Biochemist: The target is a DUF2249 domain-containing protein from an unclassified Methanimicrococcus, possibly just one domain of it.

Target sequence: MTEQKIFVELDQNGIKSNFEIDLSKLKTAGDILKELKINEETALLFFKEKPIPFDEKMEKIIEETGIENIHDGDFRILKVIFDE

Starting minibinder, 93 residues: SLRRKKLKKKILKKLKKIRENFIKKEGEDKFVDELFKKLMNIVRNAKSFKSIYIFAKAFAEKFEQLTEETKKELEEILEILEKEAKIEEALSQ

In silico complex, binder last:
Amino acid sequence: MTEQKIFVELDQNGIKSNFEIDLSKLKTAGDILKELKINEETALLFFKEKPIPFDEKMEKIIEETGIENIHDGDFRILKVIFDE
Amino acid sequence: SLRRKKLKKKILKKLKKIRENFIKKEGEDKFVDELFKKLMNIVRNAKSFKSIYIFAKAFAEKFEQLTEETKKELEEILEILEKEAKIEEALSQ
């Protein structure tokens, strides 16, 4: 399935955005952050409301959950803005 | 502000203790340790208490590896953060 995509919600201080990412670009959950150019030190990544480690393999998440059970907003990034 | 710095220092001290208590009772867990360190870095550096509260609340409520004891220890911090977030929001309007 070479053209599958996931939809990721970015929550930045209560302001929500949605992004589409090609699943083929993602080996680990942390690759979601790299694709969106988000500093991992300022963010949590959630799958279905549970925080997940960045080195968690995307393949494992997809296989255990089933792609048909993954919905928009299931992948969510909570990002914090640091002081300058 | 001096008030903001004092409060962050208080919260950081409490978080360090909570992390130490968790490790002592549950042993080291690399993911939990990384999340505590990230939370402390966010407390230290975040622009607003609202951001800190949102992050800490997600940590305390959604992380299965935390014990009920640890979640209870975090409740005092969450109350402080929620109160401060509301004060900040009111003042910015």

What is the site like?

Structural biologist: The target's strands offer hydrophobic Leu44, Phe46 and Leu78, while its loops add Pro51, Val80, Phe82 and several acidic residues. Every structure and outcome here is computed, so each verdict rests on prediction rather than measurement.

Biochemist: What does p.Asn41Tyr + p.Ala46Val do to the binder?

Structural biologist: It is predicted to weaken binding. Asn41 in helix 2 originally rests against target Phe82, and loop residue Ala46 grazes target Val80 through Asp83. Both swaps add bulk, but the mutant has no reliable placement, so its contacts are unknown.

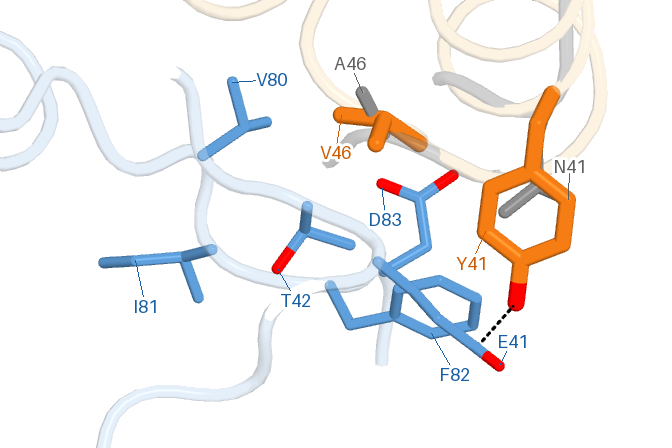
Binder p.Asn41Tyr + p.Ala46Val near target Phe82, with old side chains gray, new ones orange and target residues blue. Only one of the repeated predictions is pictured each time, with dashes for its possible hydrogen bonds; the description keeps to bonds found in a majority of the models.

Biochemist: And p.Asn45Met + p.Lys47Met?

Structural biologist: This mutant comes out behind in the prediction. Asn45 in helix 2 and loop residue Lys47 form backbone hydrogen bonds with target Asp83 and Ile81, respectively. Methionine could keep those, so they don't explain the loss, and the new pose is uncertain.

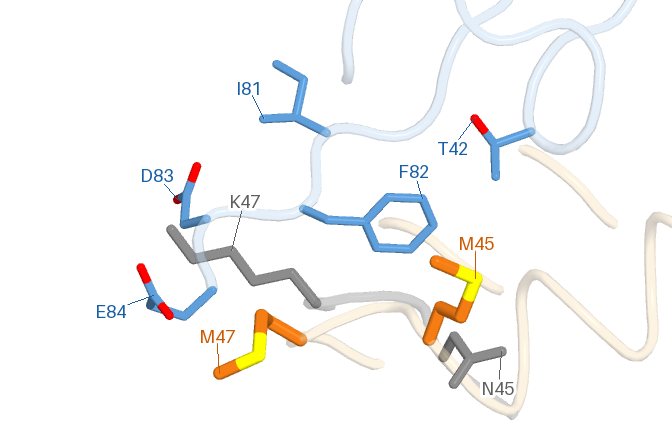
Binder p.Asn45Met + p.Lys47Met near target Ile81, Phe82 and Asp83.

Biochemist: What about p.Phe31Leu + p.Asn41Tyr, both in helix 2?

Structural biologist: Predicted binding weakens. Binder Phe31 lies against target Pro51, Ile52 and Pro53, and Asn41 against target Phe82. One side chain shrinks and the other grows, but without a dependable pose the cause stays open.

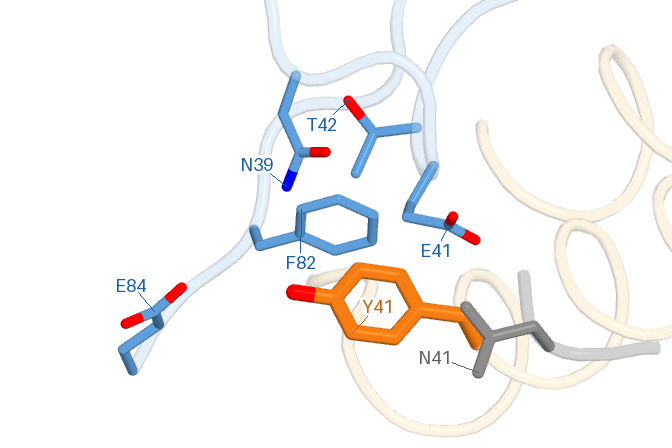
Binder p.Asn41Tyr near target Thr42 and Phe82.

Biochemist: How does p.Phe31His + p.Phe55Ala fare?

Structural biologist: It falls behind in the prediction. Phe55 in helix 3 covers target Leu44 and Val80. Alanine removes that ring and histidine makes binder position 31 more polar, so lost hydrophobic packing is plausible, though the new arrangement is unresolved.

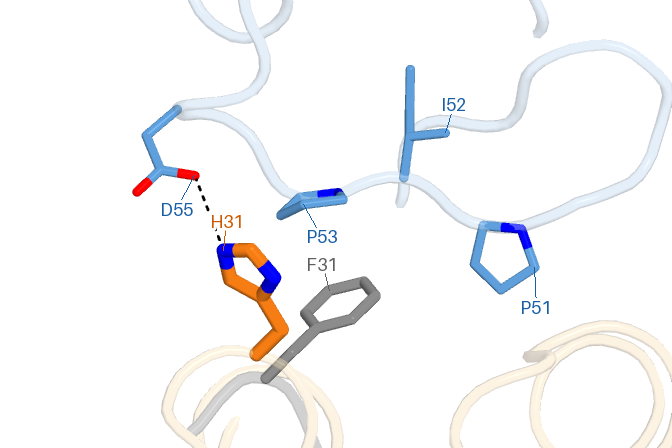
Binder p.Phe31His near target Pro51, Ile52 and Pro53.

Biochemist: And p.Lys38Phe + p.Lys62Met?

Structural biologist: The pair is predicted to weaken binding. Lys38 in helix 2 hydrogen-bonds to the backbone of target Glu40 and Ala43, while Lys62 in helix 3 forms a salt bridge with target Glu49. Neither new side chain can do that, and no trustworthy pose emerges.

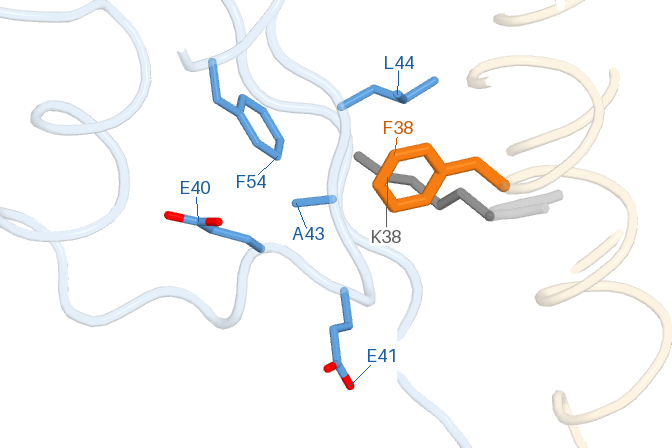
Binder p.Lys38Phe near target Glu40, Glu41 and Ala43.

Biochemist: What happens with p.Phe55Tyr + p.Lys62Arg?

Structural biologist: The prediction puts it behind. Tyrosine may bring a hydroxyl against hydrophobic target Leu44 and Val80, and arginine a broader positive group near target Arg76, already close to binder Lys62. Both ideas are inferences, since the mutant's placement is doubtful.

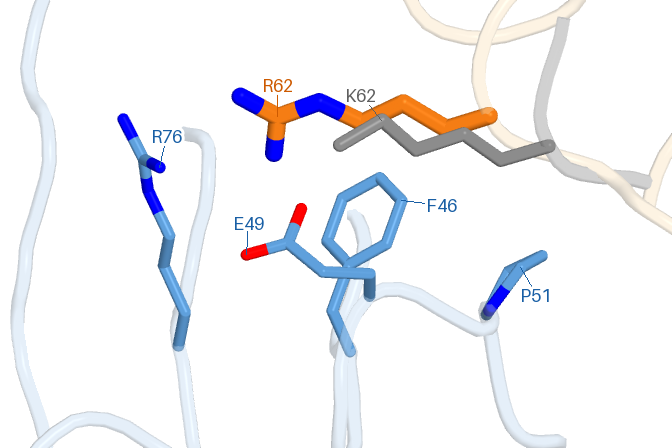
Binder p.Lys62Arg near target Phe46, Glu49 and Arg76.

Biochemist: How about p.Lys38Arg + p.Ala46Met?

Structural biologist: Binding is expected to weaken, with no clear pose. Arginine keeps the charge but may not fit the target backbone as lysine does. Alternatively, methionine may crowd the target loop around Phe82.

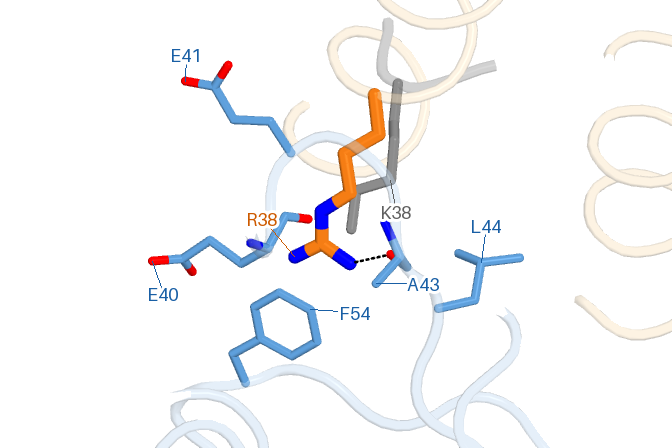
Binder p.Lys38Arg near target Glu40 and Ala43.

Biochemist: And p.Leu35Glu + p.Lys38Gly, in helix 2?

Structural biologist: That comes out behind in the prediction, leaving the start as the running best. Binder Leu35 brushes target Leu44, an unlikely partner for a charge. Glycine gives up lysine's hydrogen bonds and may loosen the helix. The new contacts are undetermined.

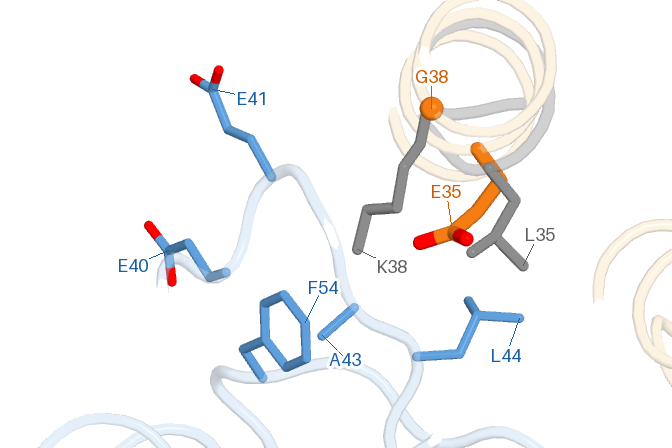
Binder p.Leu35Glu + p.Lys38Gly near target Glu40, Ala43 and Leu44.

Biochemist: What about p.Phe31Leu + p.Leu35Thr?

Structural biologist: It is predicted to strengthen binding greatly and becomes the running best. Binder Leu31 keeps the packing against target Pro51, Ile52 and Pro53, and Thr35 still only skims target Leu44. Unchanged binder Lys30 gains a salt bridge with target Asp55, perhaps because smaller side chains let helix 2 settle differently. Leu31 also appears in a losing pair, and neither swap can take sole credit.

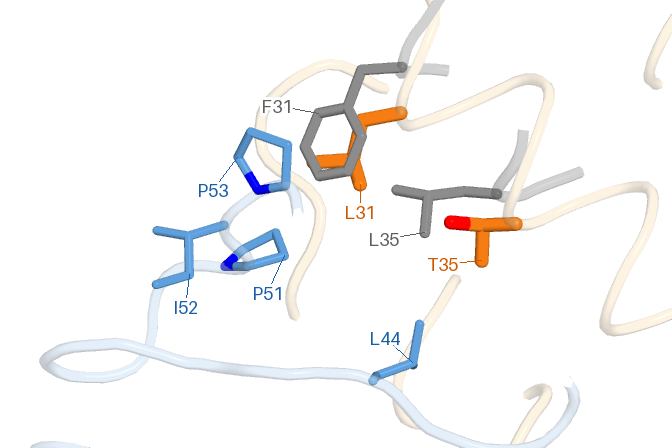
Binder p.Phe31Leu + p.Leu35Thr near target Leu44, Pro51 and Pro53.

Biochemist: Carrying both forward, what does p.Asn41Asp + p.Glu64Arg do?

Structural biologist: Predicted binding drops sharply. Binder Asn41 now just grazes target Phe82, as loop residue Glu64 does target Lys50. Arginine might repel that lysine, or aspartate the target's acidic loops, but there is no reliable pose to check.

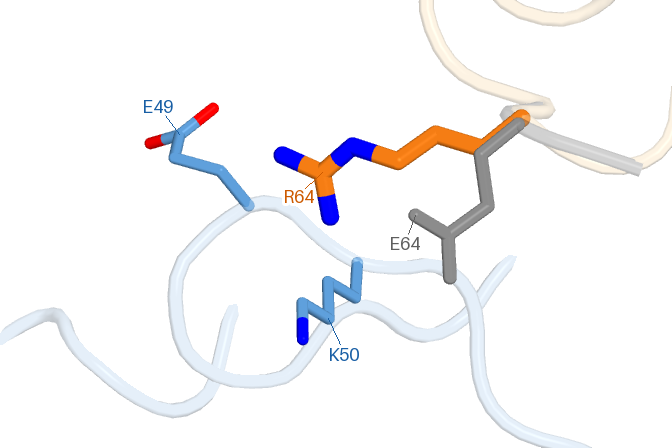
Binder p.Glu64Arg near target Glu49 and Lys50.

Biochemist: And p.Lys38Asn + p.Ala46Phe?

Structural biologist: It lands far behind in the prediction, its placement uncertain. Asparagine may be too short to reach the target backbone that lysine holds, and phenylalanine may not fit where alanine sits beside target Phe82.

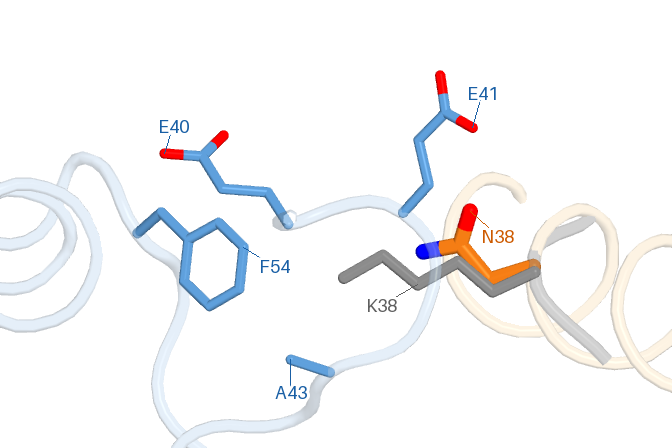
Binder p.Lys38Asn, overlaid on the earlier design's pose, near target Glu40 and Ala43.

Biochemist: How does p.Ile42Leu + p.Lys47Asn compare?

Structural biologist: Predicted binding is essentially unchanged, and neither swap is kept. In helix 2, Leu42 retains isoleucine's contacts with target Val80 and Phe82 but loses target Thr42. Binder Asn47 trades packing against target Asp83 and Glu84 for a hydrogen bond to the Asp83 backbone. Both positions seem to allow some variation.

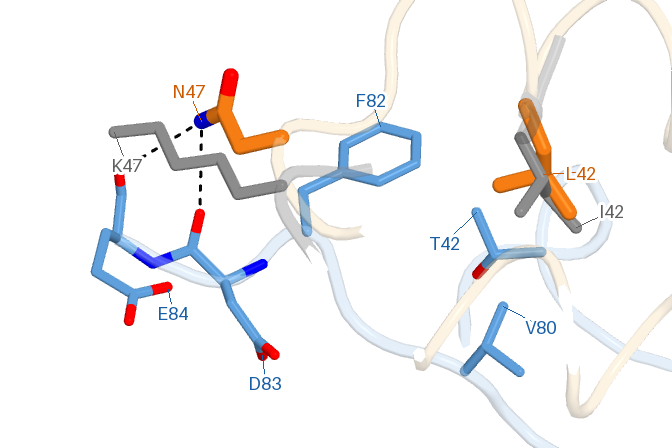
Binder p.Ile42Leu + p.Lys47Asn near target Val80, Phe82 and Asp83.

Biochemist: What about p.Leu31Ile + p.Phe63Asn?

Structural biologist: It is predicted to weaken binding greatly. Binder loop residue Phe63 nestles against target Leu44, Phe46 and Pro51, a patch that small, polar asparagine probably covers poorly. Isoleucine's branching could also disturb helix 2. The mutant's contacts can't be assigned.

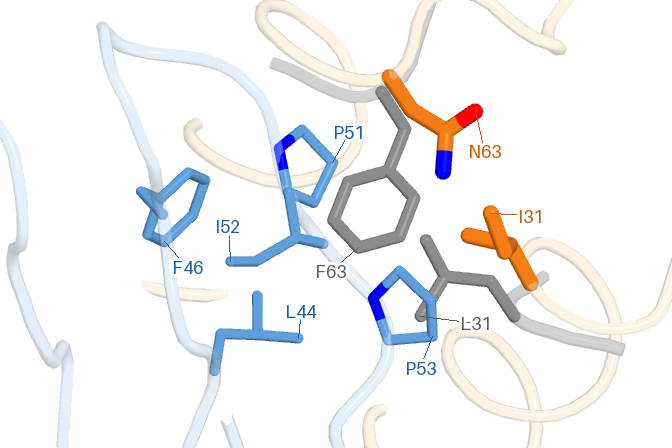
Binder p.Leu31Ile + p.Phe63Asn near target Leu44, Phe46 and Pro51.

Biochemist: And p.Leu31Lys + p.Glu64Gln?

Structural biologist: This one comes out far behind in the prediction, without a settled pose. Lysine brings charge where leucine meets target Pro51 through Pro53, which may be costly, and glutamine removes a negative charge near target Lys50.

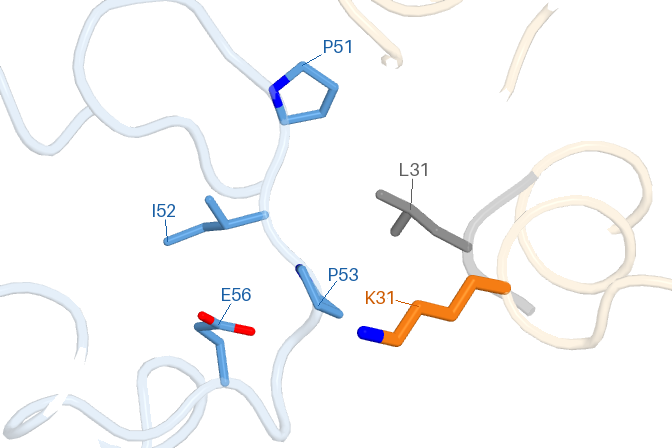
Binder p.Leu31Lys near target Pro51, Ile52 and Pro53.

Biochemist: What does p.Ala46Leu + p.Phe55Pro do?

Structural biologist: Much weaker binding is predicted. Proline removes the ring covering target Leu44 and Val80 and may distort helix 3, while leucine adds bulk beside target Phe82. No dependable structure separates these possibilities.

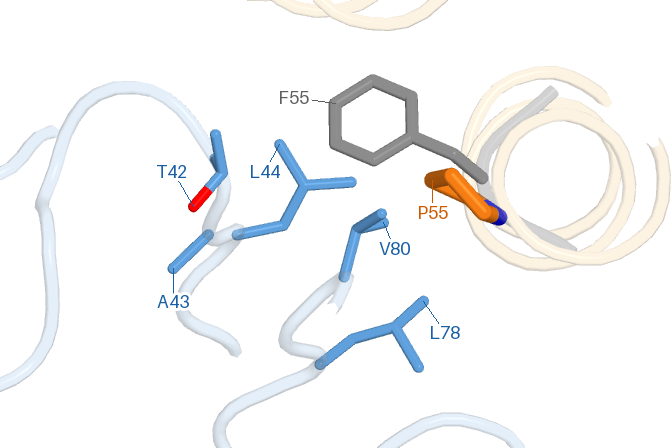
Binder p.Phe55Pro near target Leu44 and Val80.

Biochemist: And p.Lys62Arg + p.Phe63Pro?

Structural biologist: The prediction leaves it far behind. Both original residues lean on target Phe46, and the lysine pairs with target Glu49. Arginine preserves the charge, but proline probably can't replace the aromatic surface. Where this mutant sits is unclear.

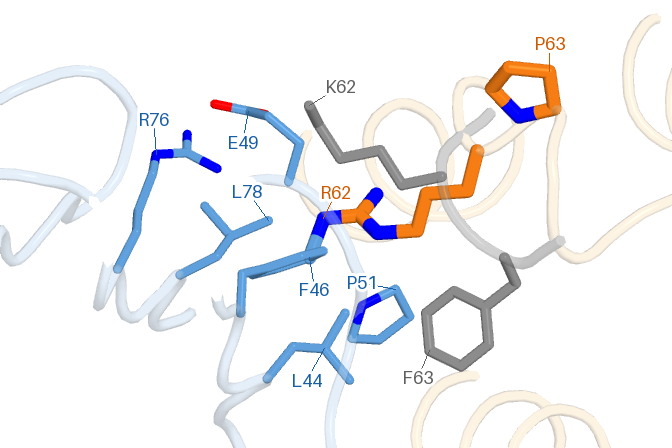
Binder p.Lys62Arg + p.Phe63Pro near target Phe46, Glu49 and Pro51.

Biochemist: How about p.Asn41Tyr + p.Ser51Pro?

Structural biologist: It comes out ahead in the prediction, and both swaps join the running best. Binder Tyr41 packs against target Thr42 and Phe82, where asparagine only grazes the latter. In helix 3, binder Pro51 gives up serine's hydrogen bond to target Asn13 and lightly touches target Val80 and Ile81. The added packing may help, and proline is often tolerated near a helix's start. Yet Tyr41 also occurs in two losing mutants, so any benefit seems to depend on context.

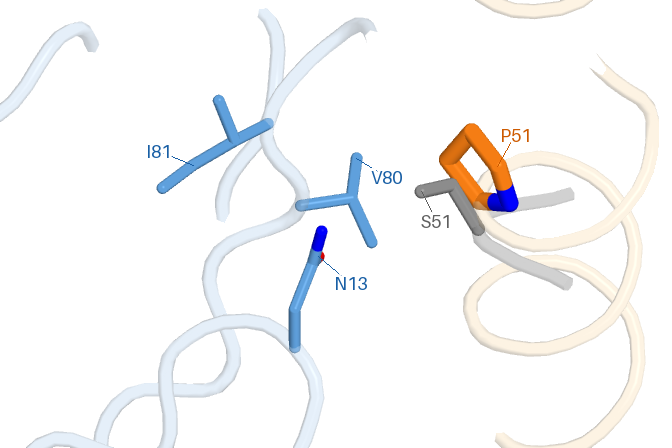
Binder p.Ser51Pro near target Asn13, Val80 and Ile81.

Biochemist: From there, what about p.Lys38Ile + p.Pro51Met?

Structural biologist: That is predicted to weaken binding greatly, so neither swap stays. Isoleucine can't supply lysine's hydrogen bonds to target Glu40 and Ala43, and methionine puts a longer chain near target Val80 and Ile81. Either could matter, and the pose is unresolved.

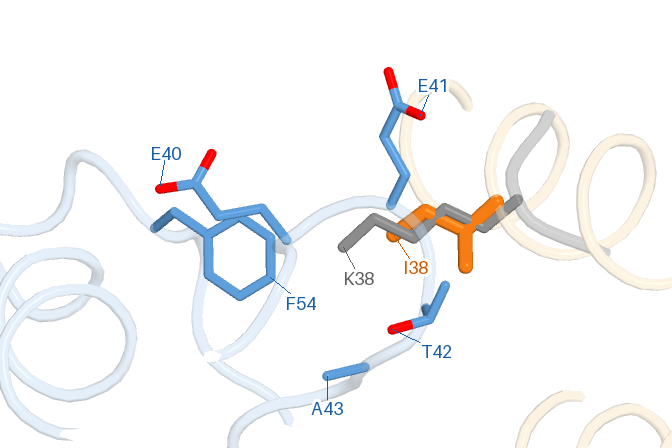
Binder p.Lys38Ile near target Glu40, Glu41 and Ala43.

Biochemist: Which design is best overall?

Structural biologist: The one carrying p.Phe31Leu + p.Leu35Thr + p.Asn41Tyr + p.Ser51Pro. It comes out far ahead of the start in the prediction, with a confidently modelled interface.

Its sequence: SLRRKKLKKKILKKLKKIRENFIKKEGEDKLVDETFKKLMYIVRNAKSFKPIYIFAKAFAEKFEQLTEETKKELEEILEILEKEAKIEEALSQ

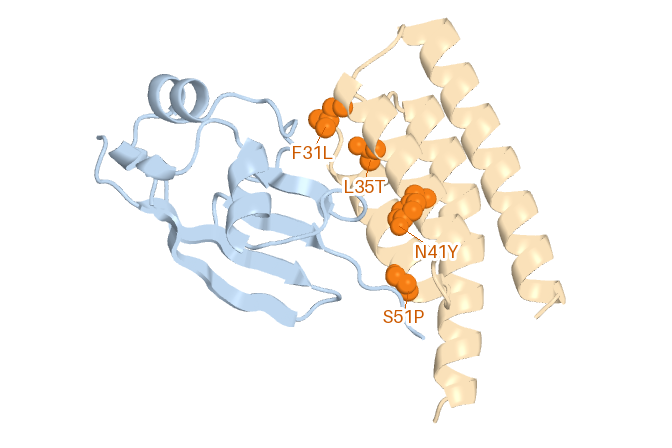
The final complex, with the target pale blue, the binder pale orange and side chains that differ from the start as orange spheres.

Biochemist: So what does this target want from a binder?

Structural biologist: The predictions favor broad hydrophobic coverage. Binder Leu31 meets target Pro51 through Pro53, the rings of binder Phe55 and Phe63 share target Leu44, and aliphatic binder Ile42 and Ile54 meet target Val80. Binder Tyr41, Asn45 and a small Ala46 gather around target Phe82.

They also favor lysines around that core: binder Lys30 for target Asp55, binder Lys62 for target Glu49, and binder Lys38 for the target backbone at Glu40 and Ala43. In the binder, Thr35 is favored together with Leu31, and Pro51 together with Tyr41.

They argue against replacing binder Lys38, Phe55, Lys62 or Phe63, even with similar residues where tried, and against enlarging Ala46 or making position 31 polar. Because every mutant carries two swaps, these are patterns across pairs, and no single swap's effect is isolated.